Engineer: What surface does the nanobody cover on this target, the spore cortex-lytic enzyme from Eubacteriales?

Analyst: A patch of helices and adjoining loops, where hydrophobic side chains lie beside acidic ones. The structures and binding effects we discuss are all computed, and none is measured.

Engineer: Here are the sequences, numbered straight along each chain rather than by an antibody scheme.

Target: MGPQTLKALGLTGGAPPSTGDLDIQLLAKVISAESRDEPYVGQVAVGAVIMNRIEHPSFPNTLPGVVYQPGAFTCMDDGQIDQPIADSCYRAAADALAGVDPSGGAVYYYNPETATNKWIRGLPIIKTIGKHVFCSAS

Starting nanobody: QVQLQESGGGLVQAGGSLRLSCAASGNTSGIRYMGWYRQAPGKEREFVAGIRGRLTFYADSVKGRFTISRDNAKNTVYLQMNSLKPEDTAVYYCAAALTTGESLYWGQGTQVTVSS

A model of the two together, with the target as the first chain:
Amino acid sequence: MGPQTLKALGLTGGAPPSTGDLDIQLLAKVISAESRDEPYVGQVAVGAVIMNRIEHPSFPNTLPGVVYQPGAFTCMDDGQIDQPIADSCYRAAADALAGVDPSGGAVYYYNPETATNKWIRGLPIIKTIGKHVFCSAS
Amino acid sequence: QVQLQESGGGLVQAGGSLRLSCAASGNTSGIRYMGWYRQAPGKEREFVAGIRGRLTFYADSVKGRFTISRDNAKNTVYLQMNSLKPEDTAVYYCAAALTTGESLYWGQGTQVTVSS
């Protein structure tokens, strides 16, 4: 697949990925933007959260749907998504796609030092990895 | 536990094609993911292609040229490699993961050499 165009993979109603092709570049980009300064296991955990959402009935079932869900990832709003992808985050994306999940099945995470959202801070905590607290739904 | 056996590697001219196979044996119940990785001399092992359920995914460098497929009845994954380039020269490794979130199981690797 050429350049990572999200329109081609799942944003058009007429061309859902019938083969399920998944853009590892987009996944690596989000992992890097959200966790480039985190330990490697934390980078894989962020990728795993994204993959867990794709498979969860309460979330969109495509990578672009999950990634571009409004308010889902701060990196979409603060320009971090435009930074170069850290090398380790390509490998972390591949591990997450393979199903490696250090988060314990989490579908949410937050940084307790910066998060202001009361709702997310009230979710059941699974574990903390680096600066991120990984949570289940309800 | 799980053993992976790659086959189909060899020497091929640039522009040519090869088909790699990876058969899983042993305790194969619960294999959810199978994938291909490669390692060129002096480089780190890198992801090439993977399949997990109905989802397939590819490294940008092989997209449009390589196709991964799976025969669930045989616990076998294939990598059809078309339009091969000298930079595709590497040892290709098959990997598998179980549904329990554990690390990858690896095959022994098969050499692919693309001559110009």

Each mutant is compared with the parent, the best design so far. What does L104M in CDR3 do?

Analyst: Computed binding goes down. Methionine is a more flexible hydrophobic residue than leucine, but neither the starting design nor this mutant docks reliably, so contacts cannot explain the difference.

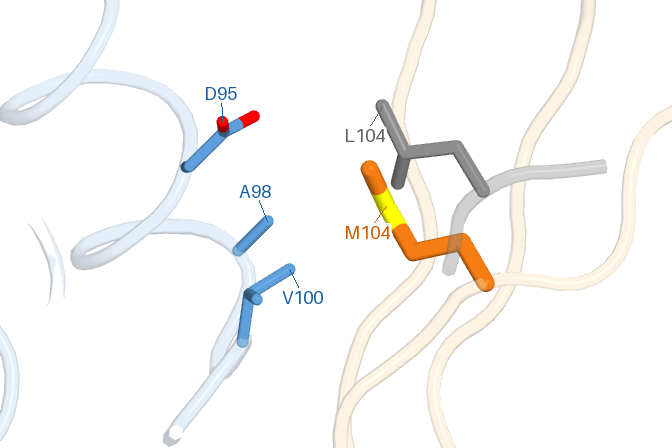
L104M near target D95, A98 and V100, with the old side chain gray, the new one orange and target residues blue. Throughout, dashed lines are the polar contacts of just the one model drawn; the discussion ignores those that don't recur across predictions.

Engineer: And Y33F+Y58I, in CDR1 and CDR2?

Analyst: Predicted affinity falls. Both positions lose a hydroxyl, and 58 also loses its ring. With the placement still uncertain, I can't blame either edit.

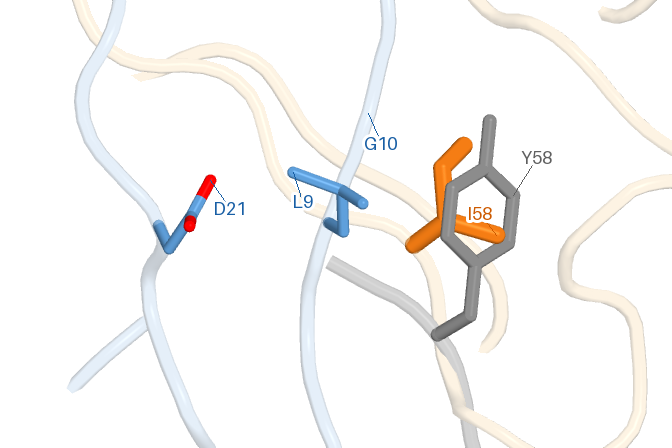
Y58I with target L9, G10 and D21.

Engineer: What about Y33L+F57I, making an aromatic residue aliphatic in each of those loops?

Analyst: It is predicted to bind more weakly. The side chains remain hydrophobic but lose their flat faces, and no dependable binding mode emerges.

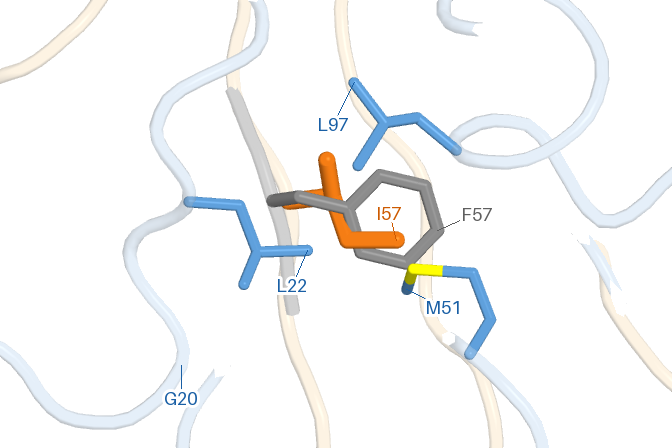
F57I near target G20, L22, M51 and L97, with the old binder overlaid on the new pose.

Engineer: Y33I+G101L?

Analyst: The modelled interface deteriorates. Isoleucine puts a branch near the CDR1 backbone, and leucine restricts a flexible glycine position in CDR3. The docking is too uncertain to say whether either matters.

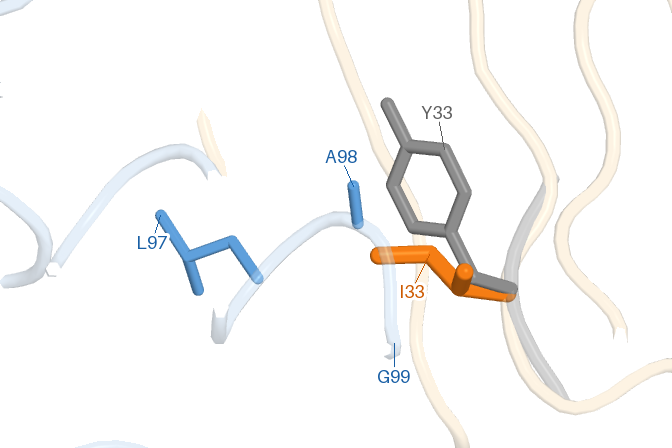
Y33I near target L97, A98 and G99, with the old binder overlaid on the new pose.

Engineer: How does F57W+G101Q fare?

Analyst: It is less likely to bind, by the model. A larger ring in CDR2 and a polar side chain in CDR3 leave the nanobody without a settled position.

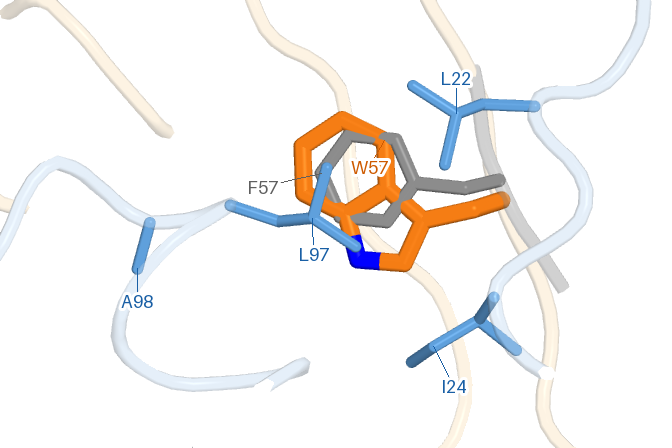
F57W with target L22, I24, L97 and A98.

Engineer: Next is R52V, in CDR2.

Analyst: Computed binding drops. A long, positive side chain becomes short and nonpolar, but there are no trustworthy contacts to compare. The starting design remains the parent.

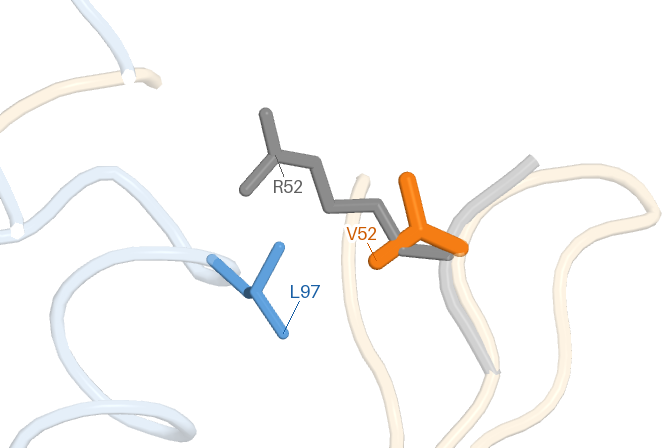
R52V near target L97, with the old binder overlaid on the new pose.

Engineer: And R54D, a charge reversal in the same loop?

Analyst: Predicted affinity rises, and this becomes the parent. The nanobody now has a discernible placement, although D54 makes no consistent contact with the target. The edit may act through loop shape or overall charge, but its contacts don't explain the gain.

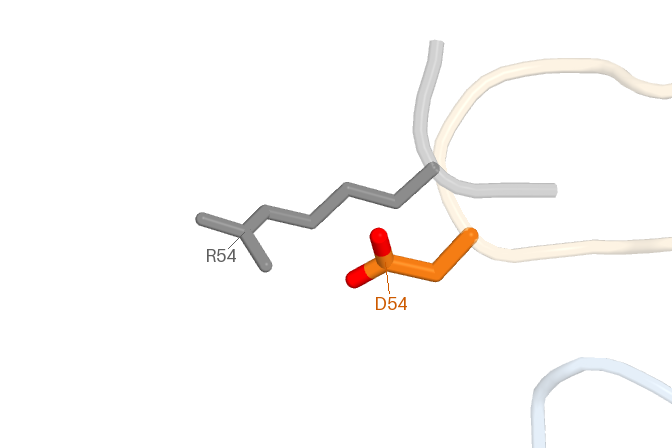
R54D, with no target residue close enough to be drawn.

Engineer: On that parent, what does Y58G+G101L do?

Analyst: The mutant is predicted to bind more weakly. In the parent, binder Y58 grazes target D21, L22 and I24, and binder G101 brushes target G99. After the edits the docking is uncertain again. Swapping glycine in or out changes backbone freedom, which might matter more than those light contacts.

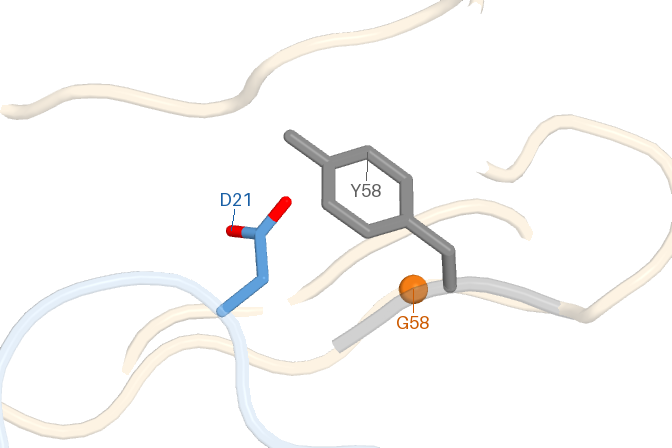
Y58G with target D21.

Engineer: What about G101H+E102K, both in CDR3?

Analyst: The modelled interface deteriorates. Binder G101 and E102 only skim the target, at G99 and at V100 and D101 respectively. Lysine might seem suited to that nearby aspartate, but the mutant has no reliable placement to support a pairing.

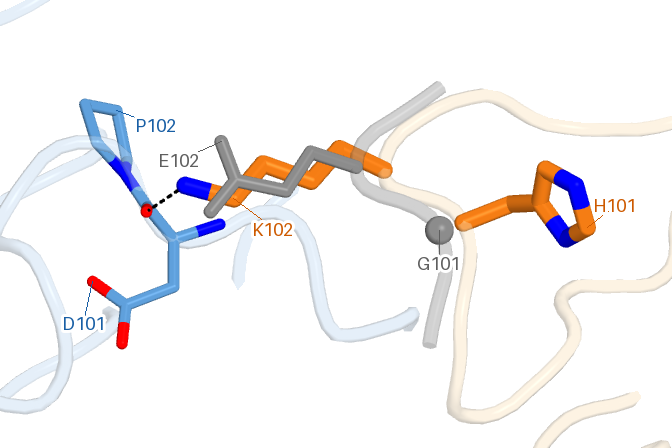
G101H+E102K with target D101 and P102.

Engineer: Then T56I+A97N, in CDR2 and CDR3?

Analyst: Computed binding goes up sharply, and both edits are kept. Binder A97 only brushes target A98, whereas N97 hydrogen-bonds to its backbone, and binder L104 now rests against A98 too. Position 56 keeps its backbone-to-backbone hydrogen bond with target L22. Isoleucine favors an extended backbone and may steady that pairing, but the edits come together, so neither gets sole credit.

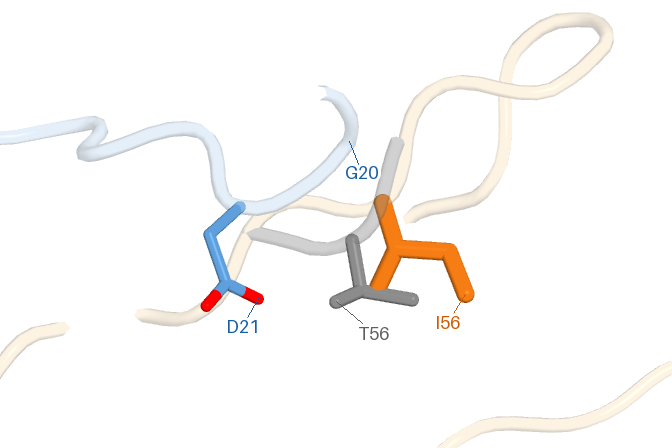
T56I with target G20 and D21.

Engineer: How about Y33H+G101S?

Analyst: Predicted affinity falls steeply. The parent's Y33 lies against target L97 and A98, while its G101 just reaches target G99. The mutant loses its defined placement. A smaller, more polar histidine plausibly covers that hydrophobic spot poorly, though serine could contribute to the loss.

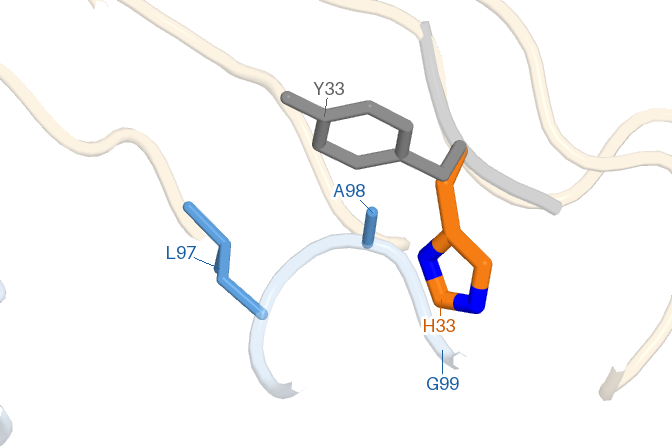
Y33H near target L97, A98 and G99, with the mutant overlaid on the parent's pose.

Engineer: And R32T+N97S, in CDR1 and CDR3?

Analyst: This one is less likely to bind, by the model. Binder S97 preserves the hydrogen bond to the backbone of target A98. Binder R32, however, forms a salt bridge with target E55, and the short, neutral threonine makes no lasting contact. That lost charge pair is the likelier cause, though it isn't tested alone.

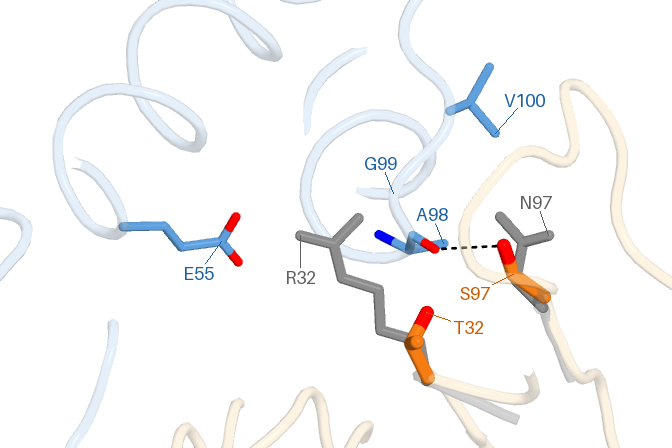
R32T+N97S with target E55, A98, G99 and V100.

Engineer: What does L55M+F57L do in CDR2?

Analyst: The modelled interface improves, making this the parent. Binder L55 contacts target L22, and the longer methionine also reaches M51, I54 and E55. Binder L57 keeps the phenylalanine's contacts with target L22 and L97 and adds I24. Elsewhere, binder R52 loses its packing against target M51, and binder L104 leaves target A98. A better fit to the hydrophobic patch may outweigh those losses.

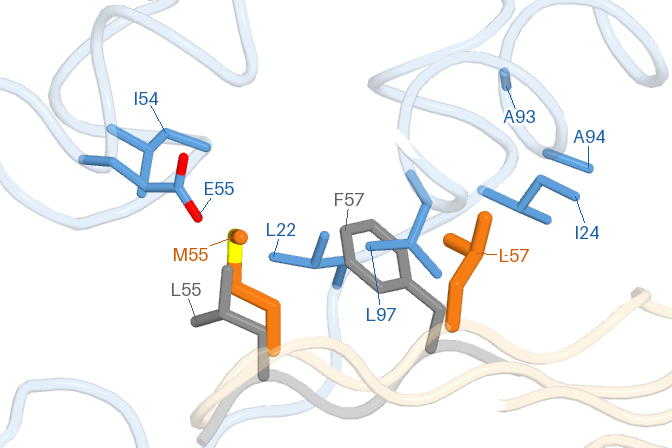
L55M+F57L with target L22, I24, I54, E55, A93, A94 and L97.

Engineer: Next, R52G+Y58Q.

Analyst: It is predicted to bind far more weakly. The parent's R52 forms a salt bridge with target E55, hydrogen-bonds to the backbone of target A96 and L97, and leans on L97. Glycine can supply none of those side-chain interactions, and the docking becomes unreliable. Binder Y58 only grazes target D21 and I24, so I suspect the arginine matters more.

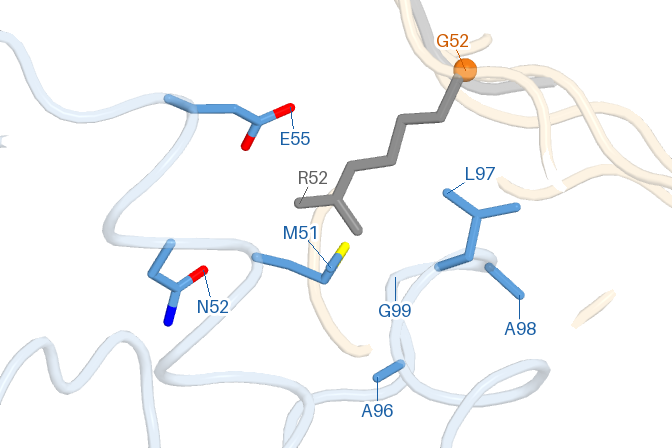
R52G near target M51, E55, A96 and L97, with the mutant overlaid on the parent's pose.

Engineer: And Y33L+D54T?

Analyst: Computed binding goes down a long way, and the placement is lost. Binder Y33 covers target L97 and A98, and leucine may not match its broad ring. Binder D54 has only glancing contact with target T19 and G20, but aspartate there helps the prediction earlier, so either edit could be responsible.

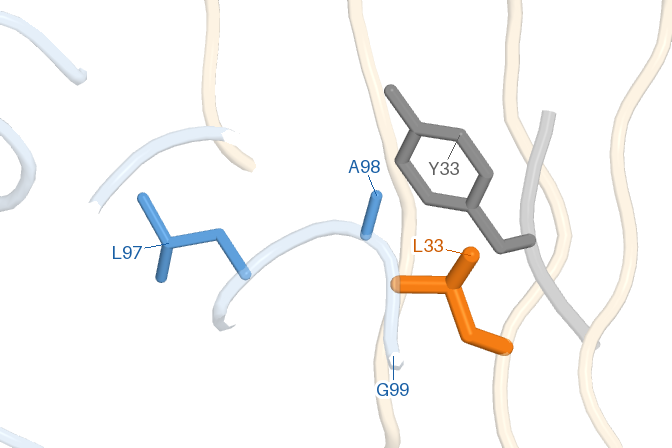
Y33L with target L97, A98 and G99.

Engineer: What happens with R52Y+M55K?

Analyst: The modelled interface deteriorates badly, with no dependable docking. Tyrosine cannot replace binder R52's salt bridge to target E55 and is unlikely to reproduce its backbone hydrogen bonds. Lysine puts a charge where binder M55 sits against target L22, M51, I54 and E55. This pair alone can't separate the effects.

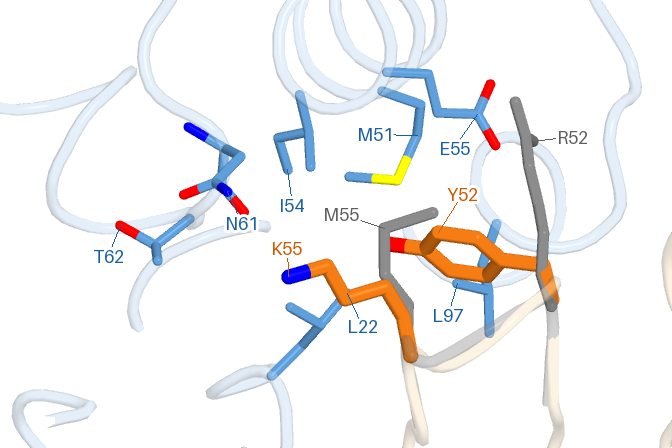
R52Y+M55K near target L22, M51, I54, E55 and L97, with the mutant overlaid on the parent's pose.

Engineer: And M55K+Y58R?

Analyst: Predicted affinity rises, and both edits are kept. Where binder Y58 only brushes target D21 and I24, R58 forms a salt bridge with D21. Binder K55 gives up target M51, I54 and E55, and lies along G20 and L22. Binder R52 gains contact with target G99 but loses its hydrogen bond to A96. The new charge pair plausibly drives the gain, though it isn't isolated. Lysine is tolerable here, which points toward R52Y as the trouble in the previous mutant.

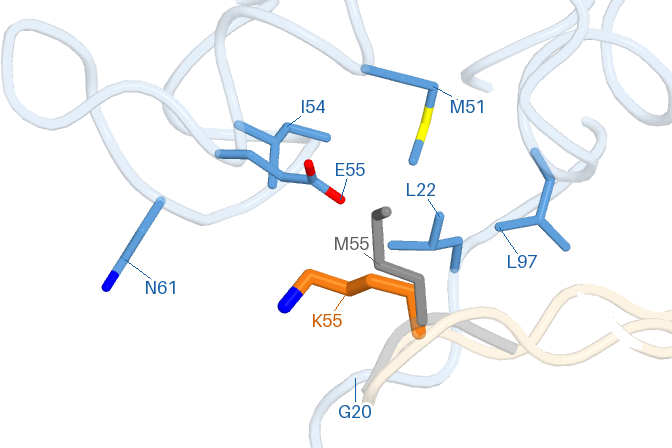
M55K with target G20, L22, M51, I54, E55, N61 and L97.

Engineer: Which design is best overall?

Analyst: That last mutant, carrying R54D+L55K+T56I+F57L+Y58R+A97N relative to the start. It is far more likely to bind, by the model, and its predicted interface is confident.

Final nanobody: QVQLQESGGGLVQAGGSLRLSCAASGNTSGIRYMGWYRQAPGKEREFVAGIRGDKILRADSVKGRFTISRDNAKNTVYLQMNSLKPEDTAVYYCAANLTTGESLYWGQGTQVTVSS

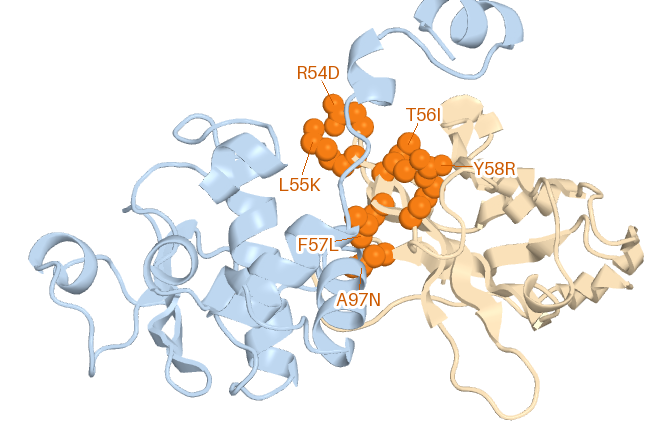
The final complex, with the target pale blue, the binder pale orange and side chains that differ from the start as orange spheres.

Engineer: So what does this target want from a binder?

Analyst: The predictions favor hydrophobic cover on its helices, with CDR2 carrying much of the interface. Binder L57 meets target L22, I24, A93 and L97, binder Y33 covers L97 and A98, and framework F47 meets I24 and A94. That suggests a medium aliphatic residue at 57 and aromatics at 33 and 47. Position 55 takes a long, flexible side chain lying against target L22.

Around that core, they favor positive partners for the target's acids: binder R52 with E55, R58 with D21, and framework K63 with D23. Hydrogen bonds complete the fit. Binder I56 pairs its backbone with target G20 and L22, binder R52 bonds to the backbone of L97, and framework D60 bonds to Q25. A small polar side chain at binder 97, here asparagine, reaches the backbone of target A98.

The predictions argue for keeping D54, despite its unexplained role, and against removing R52. They also discourage replacing Y33 or G101 in the binder, although those edits only appear in pairs, so the individual blame remains uncertain.